Substitutions in a nanobody designed against a bacterial DsrE family protein

The target was a bacterial DsrE family protein.

Target sequence: MDGQHLHILWTNADPVVFDKMVLMYAVNSLVRGWWEKVTVILWGETSRLAAADPAVKERIVLAMEQGVKFSACITCAKELGVEQALRDMGLEVISWGPPLTELLKTRAPLLTV

Starting nanobody (numbered sequentially, not by an antibody scheme): EVQLVESGGGVVQPGRSLRLSCAASGFTISEDSIHWVRQAPGKGLEWIGNIRRGAITNYNPSLKSLVTISRDDSTNTLYLQMNSLRAEDTAIYYCARLDTDTLYLAYWGKGTLVTVSS

Predicted starting complex, target first:
């Protein structure tokens, strides 16, 4: 079951990288059945991008409509002042240090962008 | 040729239920993401929900208690069940296929009109 859950660690805040790579792969992975679950982890400037850019926000909503999960690191979101904005969009906001460490130690499917 | 044809619309009294159909041809609906969207008079498009591979559905949170999306793979047909209809549910209802190259809805039917009226 865990081998069918892809995590994408999304740190590159270029909106084109998001739209043309992260969004494209995450959504198509679910639509085409390449992965059973996809979680996009926002860490760093991508949390600010998601909270502030209307076009990026719209595309995140589209991806969530397909079942993609978006989850942001809480410490980063608080430091950037965007925690509530991300929660208002429906994103999970949690501590990602321990869960990311577990993904790495178990060699779970993880793509860093 | 890819086609989507909606049917089942009409005039219905408030409080009643209605099931809409979307007949697909030129592609297999079980392999794609097919969406229901509606447009009330003078308003923008409102996404209702979708169904995709594995019969997995996703719904607009504001509508999820009122609608159910299903499909019949043997007839290549998508359904929208709507319950407890209200005047505000009056709209043209469309089915549309997600374009996986752009991630926008691209292939639209012509729509079916639902009027909720006494």
């Amino acid at each position: 079951m865990d081998g069918q859950h892809l995590h994408i660690l999304w740190t590159n805040a270029d909106p084109v990288v998001f739209d043309k790579m992260v969004l494209m792969y995450a959504v198509n992975s679910l639509v085409r059945g390449w992965w059973e679950k996809v979680t996009v982890i926002l860490w760093g400037e991508t949390s600010r991008l998601a909270a502030a850019d209307p076009a990026v926000k719209e595309r995140i909503v589209l991806a969530m409509e397909q079942g993609v999960k978006f989850s942001a690191c809480i410490t980063c979101a608080k430091e950037l002042g965007v925690e509530q904005a991300l929660r208002d969009m429906g994103l999970e906001v949690i501590s990602w240090g321990p869960p990311l460490t577990e993904l790495l130690k178990t060699r779970a499917p993880l793509l860093t962008v | 040729e890819v086609q989507l044809v909606e049917s089942g619309g009409g005039v219905v009294q408030p409080g009643r239920s209605l099931r809409l159909s979307c007949a697909a041809s030129g592609f297999t609906i079980s392999e794609d993401s097919i969406h229901w969207v509606r447009q009330a008079p003078g308003k923008g498009l409102e996404w209702i929900g979708n169904i995709r591979r594995g019969a997995i559905t996703n719904y607009n949170p504001s509508l999820k208690s009122l609608v159910t999306i299903s499909r019949d793979d043997s007839t290549n047909t998508l359904y929208l069940q709507m319950n407890s209809l209200r005047a505000e549910d009056t709209a043209i209802y469309y089915c549309a296929r997600l374009d996986t190259d752009t991630l926008y809805l691209a292939y639209w039917g012509k729509g079916t009109l639902v009027t909720v009226s006494s």

All structures and binding outcomes described here were computed rather than measured.

Mutant 1. E31D+R52T+L98Y greatly reduced predicted binding relative to the starting design. In the original complex, Arg52 of the nanobody's CDR2 lay against target Leu30 and hydrogen-bonded to the target backbone at Leu30 and Gln66. Glu31 in CDR1 only grazed target Val31 and Arg32, as Leu98 in CDR3 did target Val27, Val31 and Gln66. The mutant could not be placed reliably on the target, so its contacts were unknown. Threonine was probably too short to replace the arginine's bonds, although any of the substitutions could have contributed. The starting sequence remained the working design.

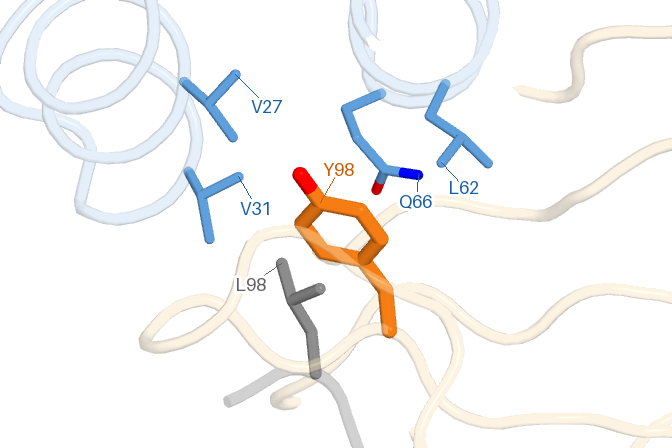
L98Y, with the old side chain in gray, the new one in orange, and target Val27, Val31, Leu62 and Gln66 in blue. The close-ups each come from a single predicted structure, whose polar contacts are dashed; only those that persist from model to model count as bonds in the text.

Mutant 2. With S33T+N58Q+T100Y, predicted affinity fell. Binder Ser33 had rested on target Val31 and hydrogen-bonded to target Gln66, while binder Asn58 lay at the fringe of the interface. Thr100 in CDR3 had made a backbone hydrogen bond to target Asn28 and a further bond to target Arg32. No dependable model of the new complex emerged. Larger side chains may have disturbed the polar contacts at positions 33 and 100, but their effects were not separated, and none was kept.

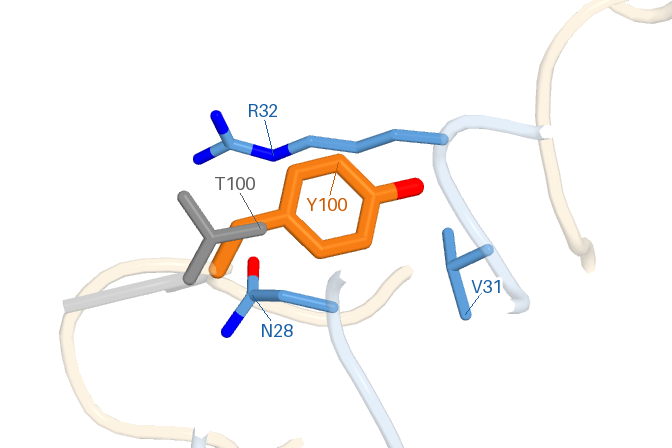
T100Y beside target Asn28, Val31 and Arg32.

Mutant 3. The single substitution N58P caused a large decrease in predicted affinity. Asn58 in CDR2 had only brushed target Glu65, Gln66 and Gly67, so its contacts did not explain the loss, and the mutant's binding position was uncertain. Proline lacks an amide hydrogen and restricts the backbone, and it may have distorted the segment supporting CDR2. Asn58 was retained.

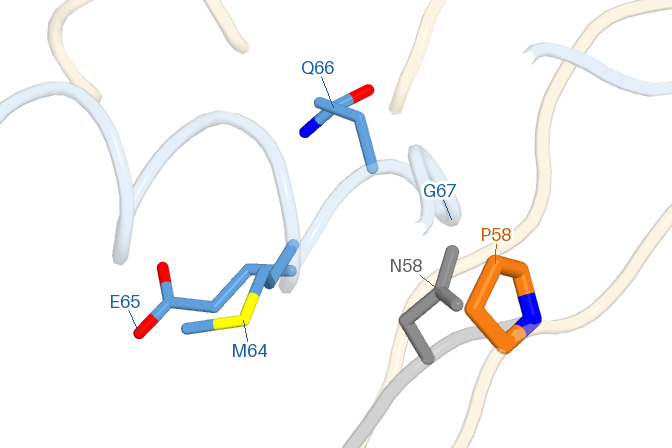
N58P near target Met64, Glu65, Gln66 and Gly67.

Mutant 4. S33Y+R52Q+T100Q sharply reduced predicted binding and was discarded. It altered a hydrogen-bonding residue in each CDR: Ser33 had engaged target Gln66, Arg52 the target backbone, and Thr100 target Asn28 and Arg32. The modelled complex was too uncertain to show new contacts. Crowding by tyrosine and loss of the arginine's long reach were both plausible causes, though neither was isolated.

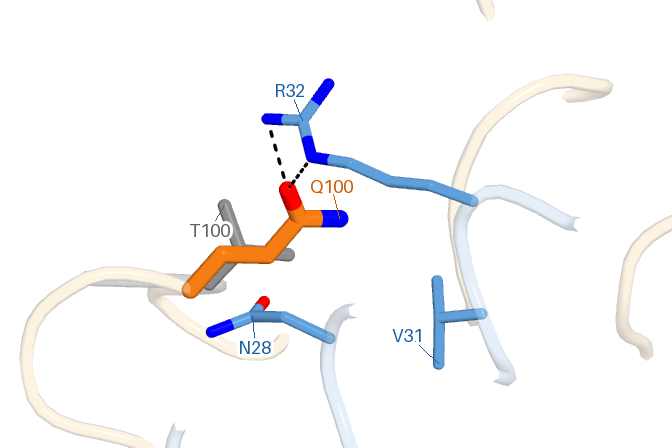
T100Q with target Asn28, Val31 and Arg32.

Mutant 5. Predicted affinity rose with L103I. Leu103 in CDR3 had sat on a hydrophobic helical patch formed by target Leu23, Met24 and Val27, with its backbone hydrogen-bonded to target Arg59. Ile103 kept that bond and packed against target Leu23, Val27, Arg59 and Leu62. Isoleucine branches closer to the backbone than leucine, a shape that apparently fitted better between these two helical stretches of the target. This mutant became the working design.

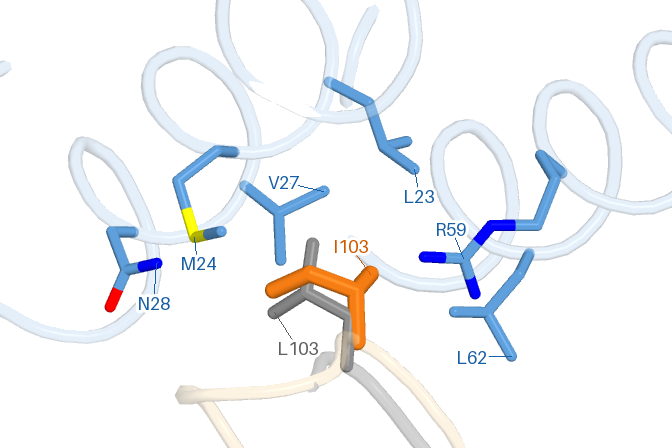
L103I among target Leu23, Met24, Val27, Asn28, Arg59 and Leu62.

Mutant 6. H35Q+L98F+Y104R improved predicted binding. Gln35 in CDR1 preserved the hydrogen bond that histidine had made to target Gln66. Binder Leu98 had packed only against Gln66 in the working design, whereas the larger Phe98 also reached target Val27 and Leu62. At binder position 104, a tyrosine resting on target Arg59 gave way to an arginine that brought like charges together, normally an unfavorable arrangement. The gain could not be assigned to any one substitution, and all three were carried forward.

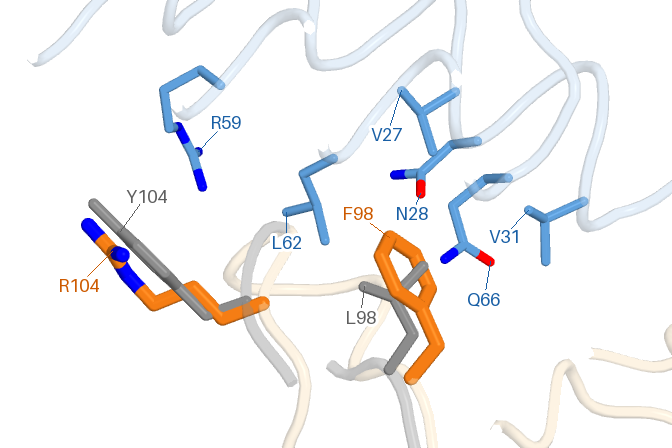
L98F+Y104R with target Val27, Asn28, Val31, Arg59, Leu62 and Gln66.

Mutant 7. L105F left predicted binding essentially unchanged. Leu105 in CDR3 had made glancing contact with target Leu62 and Gln66, and Phe105 was similarly loose against target Glu65 and Gln66. The aromatic ring seemed to find no additional surface to bury, and the working design kept leucine.

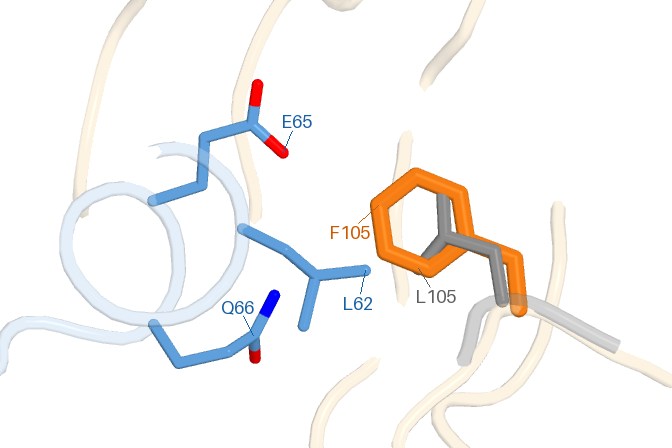
L105F near target Leu62, Glu65 and Gln66.

Mutant 8. After T102H, predicted affinity stayed about level. Threonine and histidine at this CDR3 position both hydrogen-bonded to target Arg59 through their backbone, which probably explained why the exchange mattered little. Binder Arg104 no longer lay close to target Arg59, but separating these charges brought no evident benefit. The substitution was not adopted.

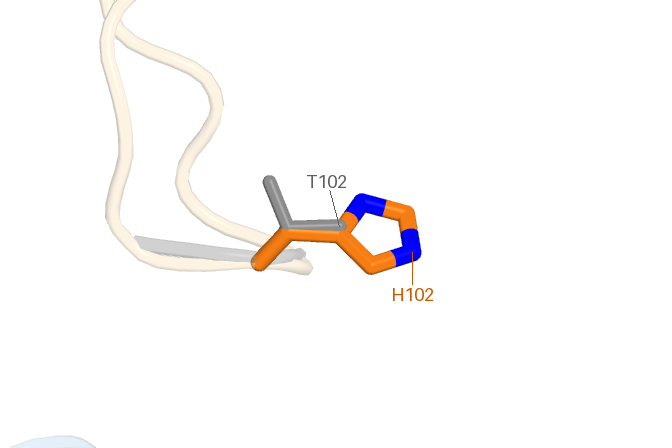
Close-up of T102H in the binder.

Mutant 9. F98S produced a steep fall in predicted affinity. Binder Phe98 had covered target Val27, Leu62 and Gln66, and with serine in its place the nanobody had no well-defined position on the target. Because this substitution was made alone, it identified position 98 as sensitive. A small polar side chain probably left a gap over the hydrophobic surface or gave CDR3 too little support. Phe98 stayed in the working design.

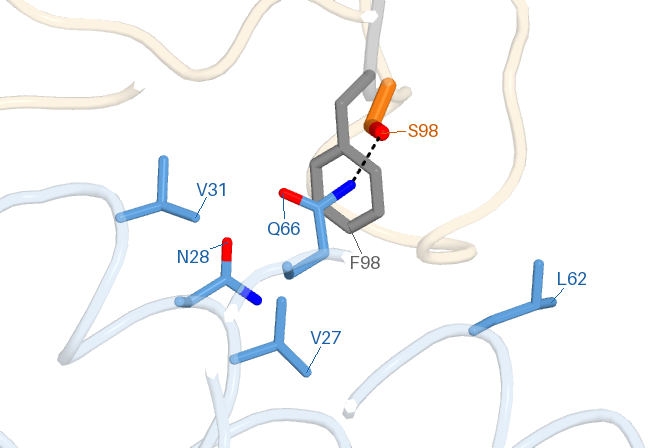
F98S opposite target Val27, Asn28, Val31, Leu62 and Gln66.

Mutant 10. Predicted binding was about the same with T102K, which was not carried forward. Binder Lys102 maintained the backbone hydrogen bond to target Arg59. Elsewhere, binder Thr100 stopped packing against target Asn28, and binder Arg104 was again parted from target Arg59. Together with the histidine result, this suggested that the side chain at position 102 had room to vary while the backbone bond survived.

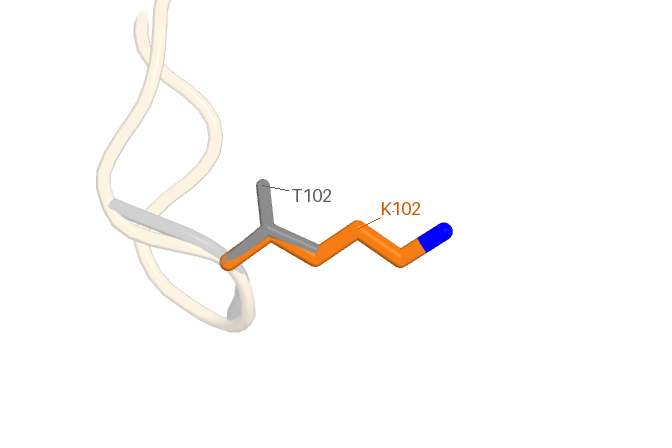
Close-up of T102K in the binder.

Mutant 11. Q35H+T102D+I103L decreased predicted affinity. Binder His35 still bonded to target Gln66, but binder Asn50 lost its own bond to that residue. Asp102 made only marginal contact with target Arg59, giving up the backbone bond and forming no salt bridge despite its opposite charge. Leu103 retained its backbone bond and its contacts with target Leu23, Met24 and Val27, but lacked the isoleucine's packing against Arg59. A looser hold on that arginine was consistent with mutant 5, though the cause was not isolated here. The working design was unaltered.

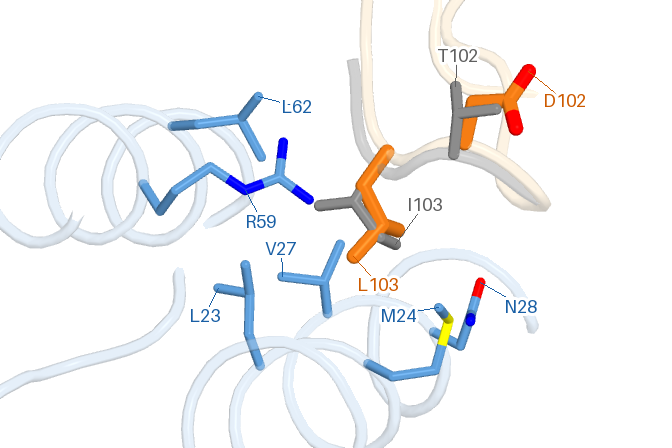
T102D+I103L with target Leu23, Met24, Val27, Asn28, Arg59 and Leu62.

Mutant 12. Predicted binding was reduced by S33A+D99E+I103L. Binder Ala33 touched target Val31 but had no hydroxyl to continue the serine's hydrogen bond to target Gln66. Neither aspartate nor glutamate at binder position 99 contacted the target consistently, and Leu103 again lacked the packing against target Arg59. Packing was also lost between binder Phe98 and target Val27, and between binder Thr100 and target Asn28. Several small losses may have added up, and the mutant was set aside.

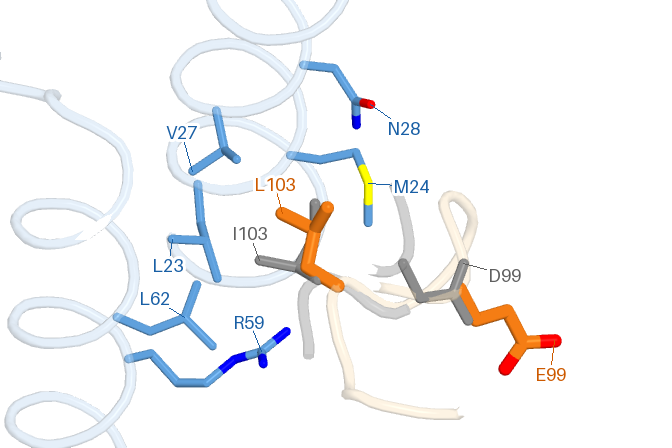
D99E+I103L with target Leu23, Met24, Val27, Asn28, Arg59 and Leu62.

Mutant 13. With R52W+F98Y, predicted affinity fell far below that of the working design, and neither substitution was kept. Binder Arg52 had lain against target Leu30 and bonded to its backbone, while Phe98 had contacted target Val27, Leu62 and Gln66. No trustworthy arrangement of the mutant complex was obtained. Tryptophan lacks arginine's flexible reach, and tyrosine may have pushed a hydroxyl into nonpolar surroundings. As in mutant 1, Tyr98 arrived together with the loss of Arg52, so their effects could not be distinguished.

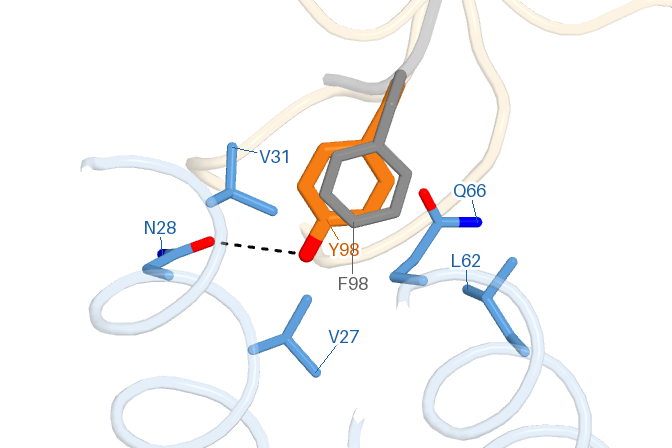
F98Y facing target Val27, Asn28, Val31, Leu62 and Gln66.

Mutant 14. N50Y+R52A+T100S strongly reduced predicted binding. Binder Asn50 had hydrogen-bonded to target Gln66 and the backbone of Glu65. Tyr50 instead lay across target Leu30, Val31 and Gln66 and bonded to the Gln66 backbone. Binder Ala52 scarcely reached the target, whereas Ser100 kept the threonine's hydrogen bonds but not its packing against target Asn28. Binder Trp47 and Ile56 gained contacts with target Gln66 and Glu36, respectively. However, binder Ser33 lost its bond to Gln66, Phe98 its packing against target Leu62, and Ile103 its packing against target Arg59. The interface appeared to have shifted, with the new contacts failing to compensate for the old, and the mutant was dropped.

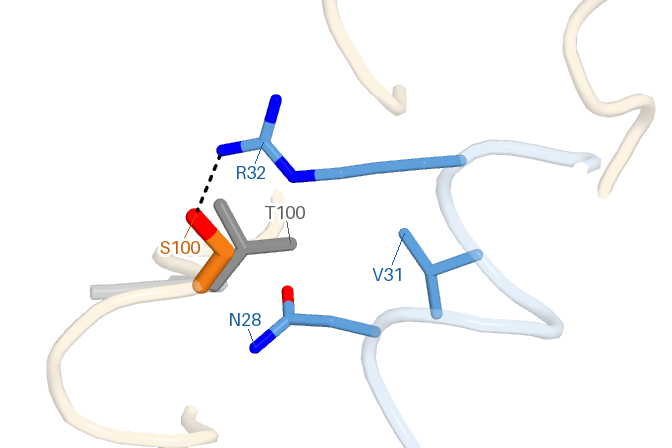
T100S beside target Asn28, Val31 and Arg32.

Mutant 15. N50T+F98L increased predicted affinity. Binder Thr50 kept the hydrogen bond to the backbone of target Glu65 but not the one to Gln66. Leu98 packed against target Gln66 without the phenylalanine's contacts to Val27 and Leu62, so direct contacts at the substituted sites did not explain the gain. Elsewhere, Arg53 in CDR2 acquired a hydrogen bond to the backbone of target Val31, and binder Thr100 moved its packing from target Asn28 to Val31. The new pair may have let the loops settle more favorably around Val31. Both substitutions entered the working design.

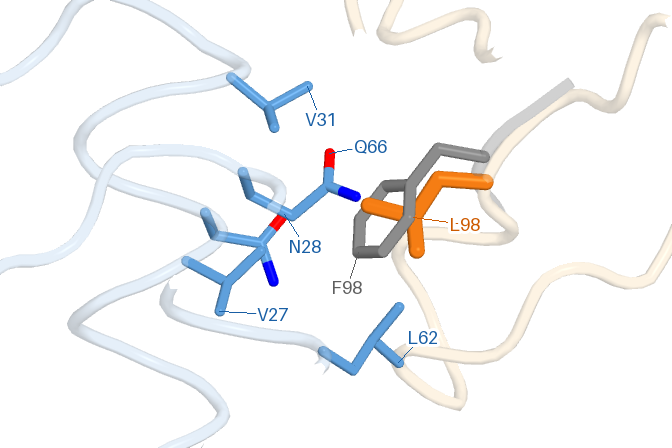
F98L with target Val27, Asn28, Val31, Leu62 and Gln66.

Mutant 16. Q35H+L98F+I103L led to a large fall in predicted affinity. Binder His35 maintained the bond to target Gln66, and Phe98 spread over target Val27, Val31, Leu62 and Gln66, while Leu103 gave up packing against target Arg59. Binder Thr50 and Arg53 lost their hydrogen bonds to the target backbone, and Leu105 no longer packed against target Leu62. Phe98 had been part of an improvement in mutant 6, so its value may have depended on its neighbors, or the other substitutions may have driven the loss. None was retained.

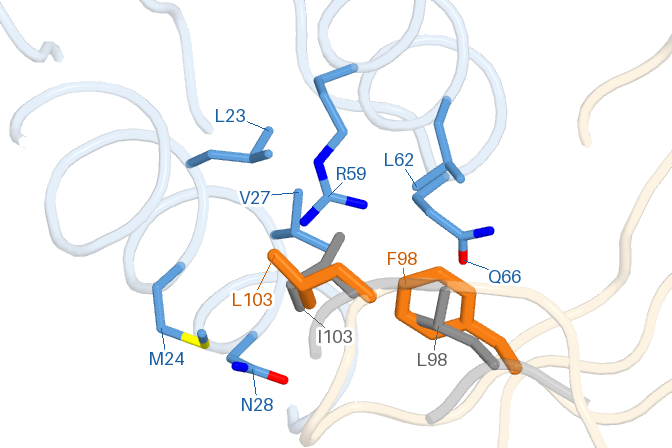
L98F+I103L among target Leu23, Met24, Val27, Arg59, Leu62 and Gln66.

Mutant 17. Predicted affinity decreased with R104Y+L105I, and the working design stood. Binder Tyr104 still rested on target Arg59, now without the like-charge pairing, and Ile105 contacted target Leu62 as leucine had. These local contacts gave no clear reason for the decrease. Farther away, binder Arg53 lost its bond to the backbone of target Val31, and Thr100 lost its packing against the same residue, suggesting an indirect effect on how the loops were seated.

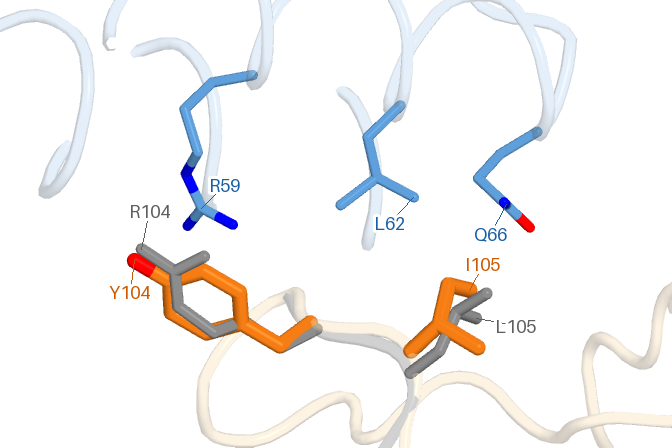
R104Y+L105I near target Arg59, Leu62 and Gln66.

The best design overall was mutant 15, whose predicted binding was greatly improved over the start. It carried H35Q+N50T+L103I+Y104R, with position 98 back at its original leucine, and its interface was modelled with confidence.

Final sequence: EVQLVESGGGVVQPGRSLRLSCAASGFTISEDSIQWVRQAPGKGLEWIGTIRRGAITNYNPSLKSLVTISRDDSTNTLYLQMNSLRAEDTAIYYCARLDTDTIRLAYWGKGTLVTVSS

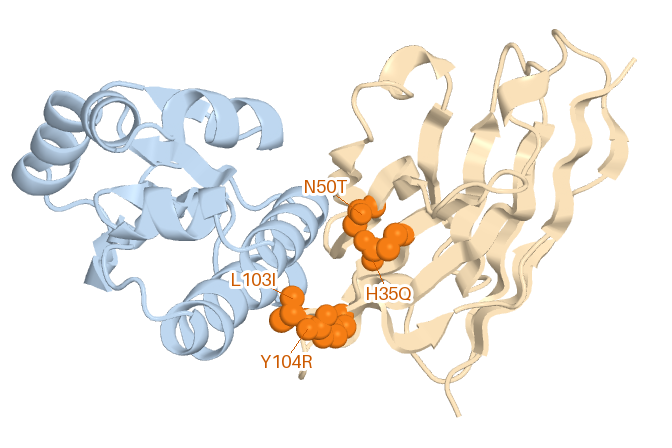
The whole final complex, with the target in pale blue, the binder in pale orange and the side chains that differ from the start as orange spheres.

Taken together, the predictions favored aliphatic CDR3 side chains against the target's helices. The clearest preference was for isoleucine over leucine at binder position 103, where it covered target Leu23, Met24 and Val27 and also packed against Arg59. Binder Leu105 lay on target Leu62. Position 98, next to target Gln66, suited a sizeable hydrophobic residue, with leucine in the best combination. Binder Arg104 was accommodated beside target Arg59 despite its charge, although its own contribution was never isolated. Position 102 accepted threonine, histidine or lysine, each of which preserved the backbone bond to Arg59.

Around this core, the predictions favored compact hydrogen-bonding residues on the binder: Ser33 and Gln35 for target Gln66, Thr100 for target Asn28 and Arg32, and Thr50 for the backbone of target Glu65, a residue against which framework Trp47 also rested. The long side chains of binder Arg52 and Arg53 reached the target backbone, the former at Gln66 and the latter at Val31 and Arg32. The clearest binder substitutions to avoid were proline at 58 and serine at 98, each of which alone greatly reduced predicted binding. Replacing Ser33, Arg52 or Thr100, or introducing Tyr98 or Asp102, was also disfavored, though only on the evidence of combined substitutions.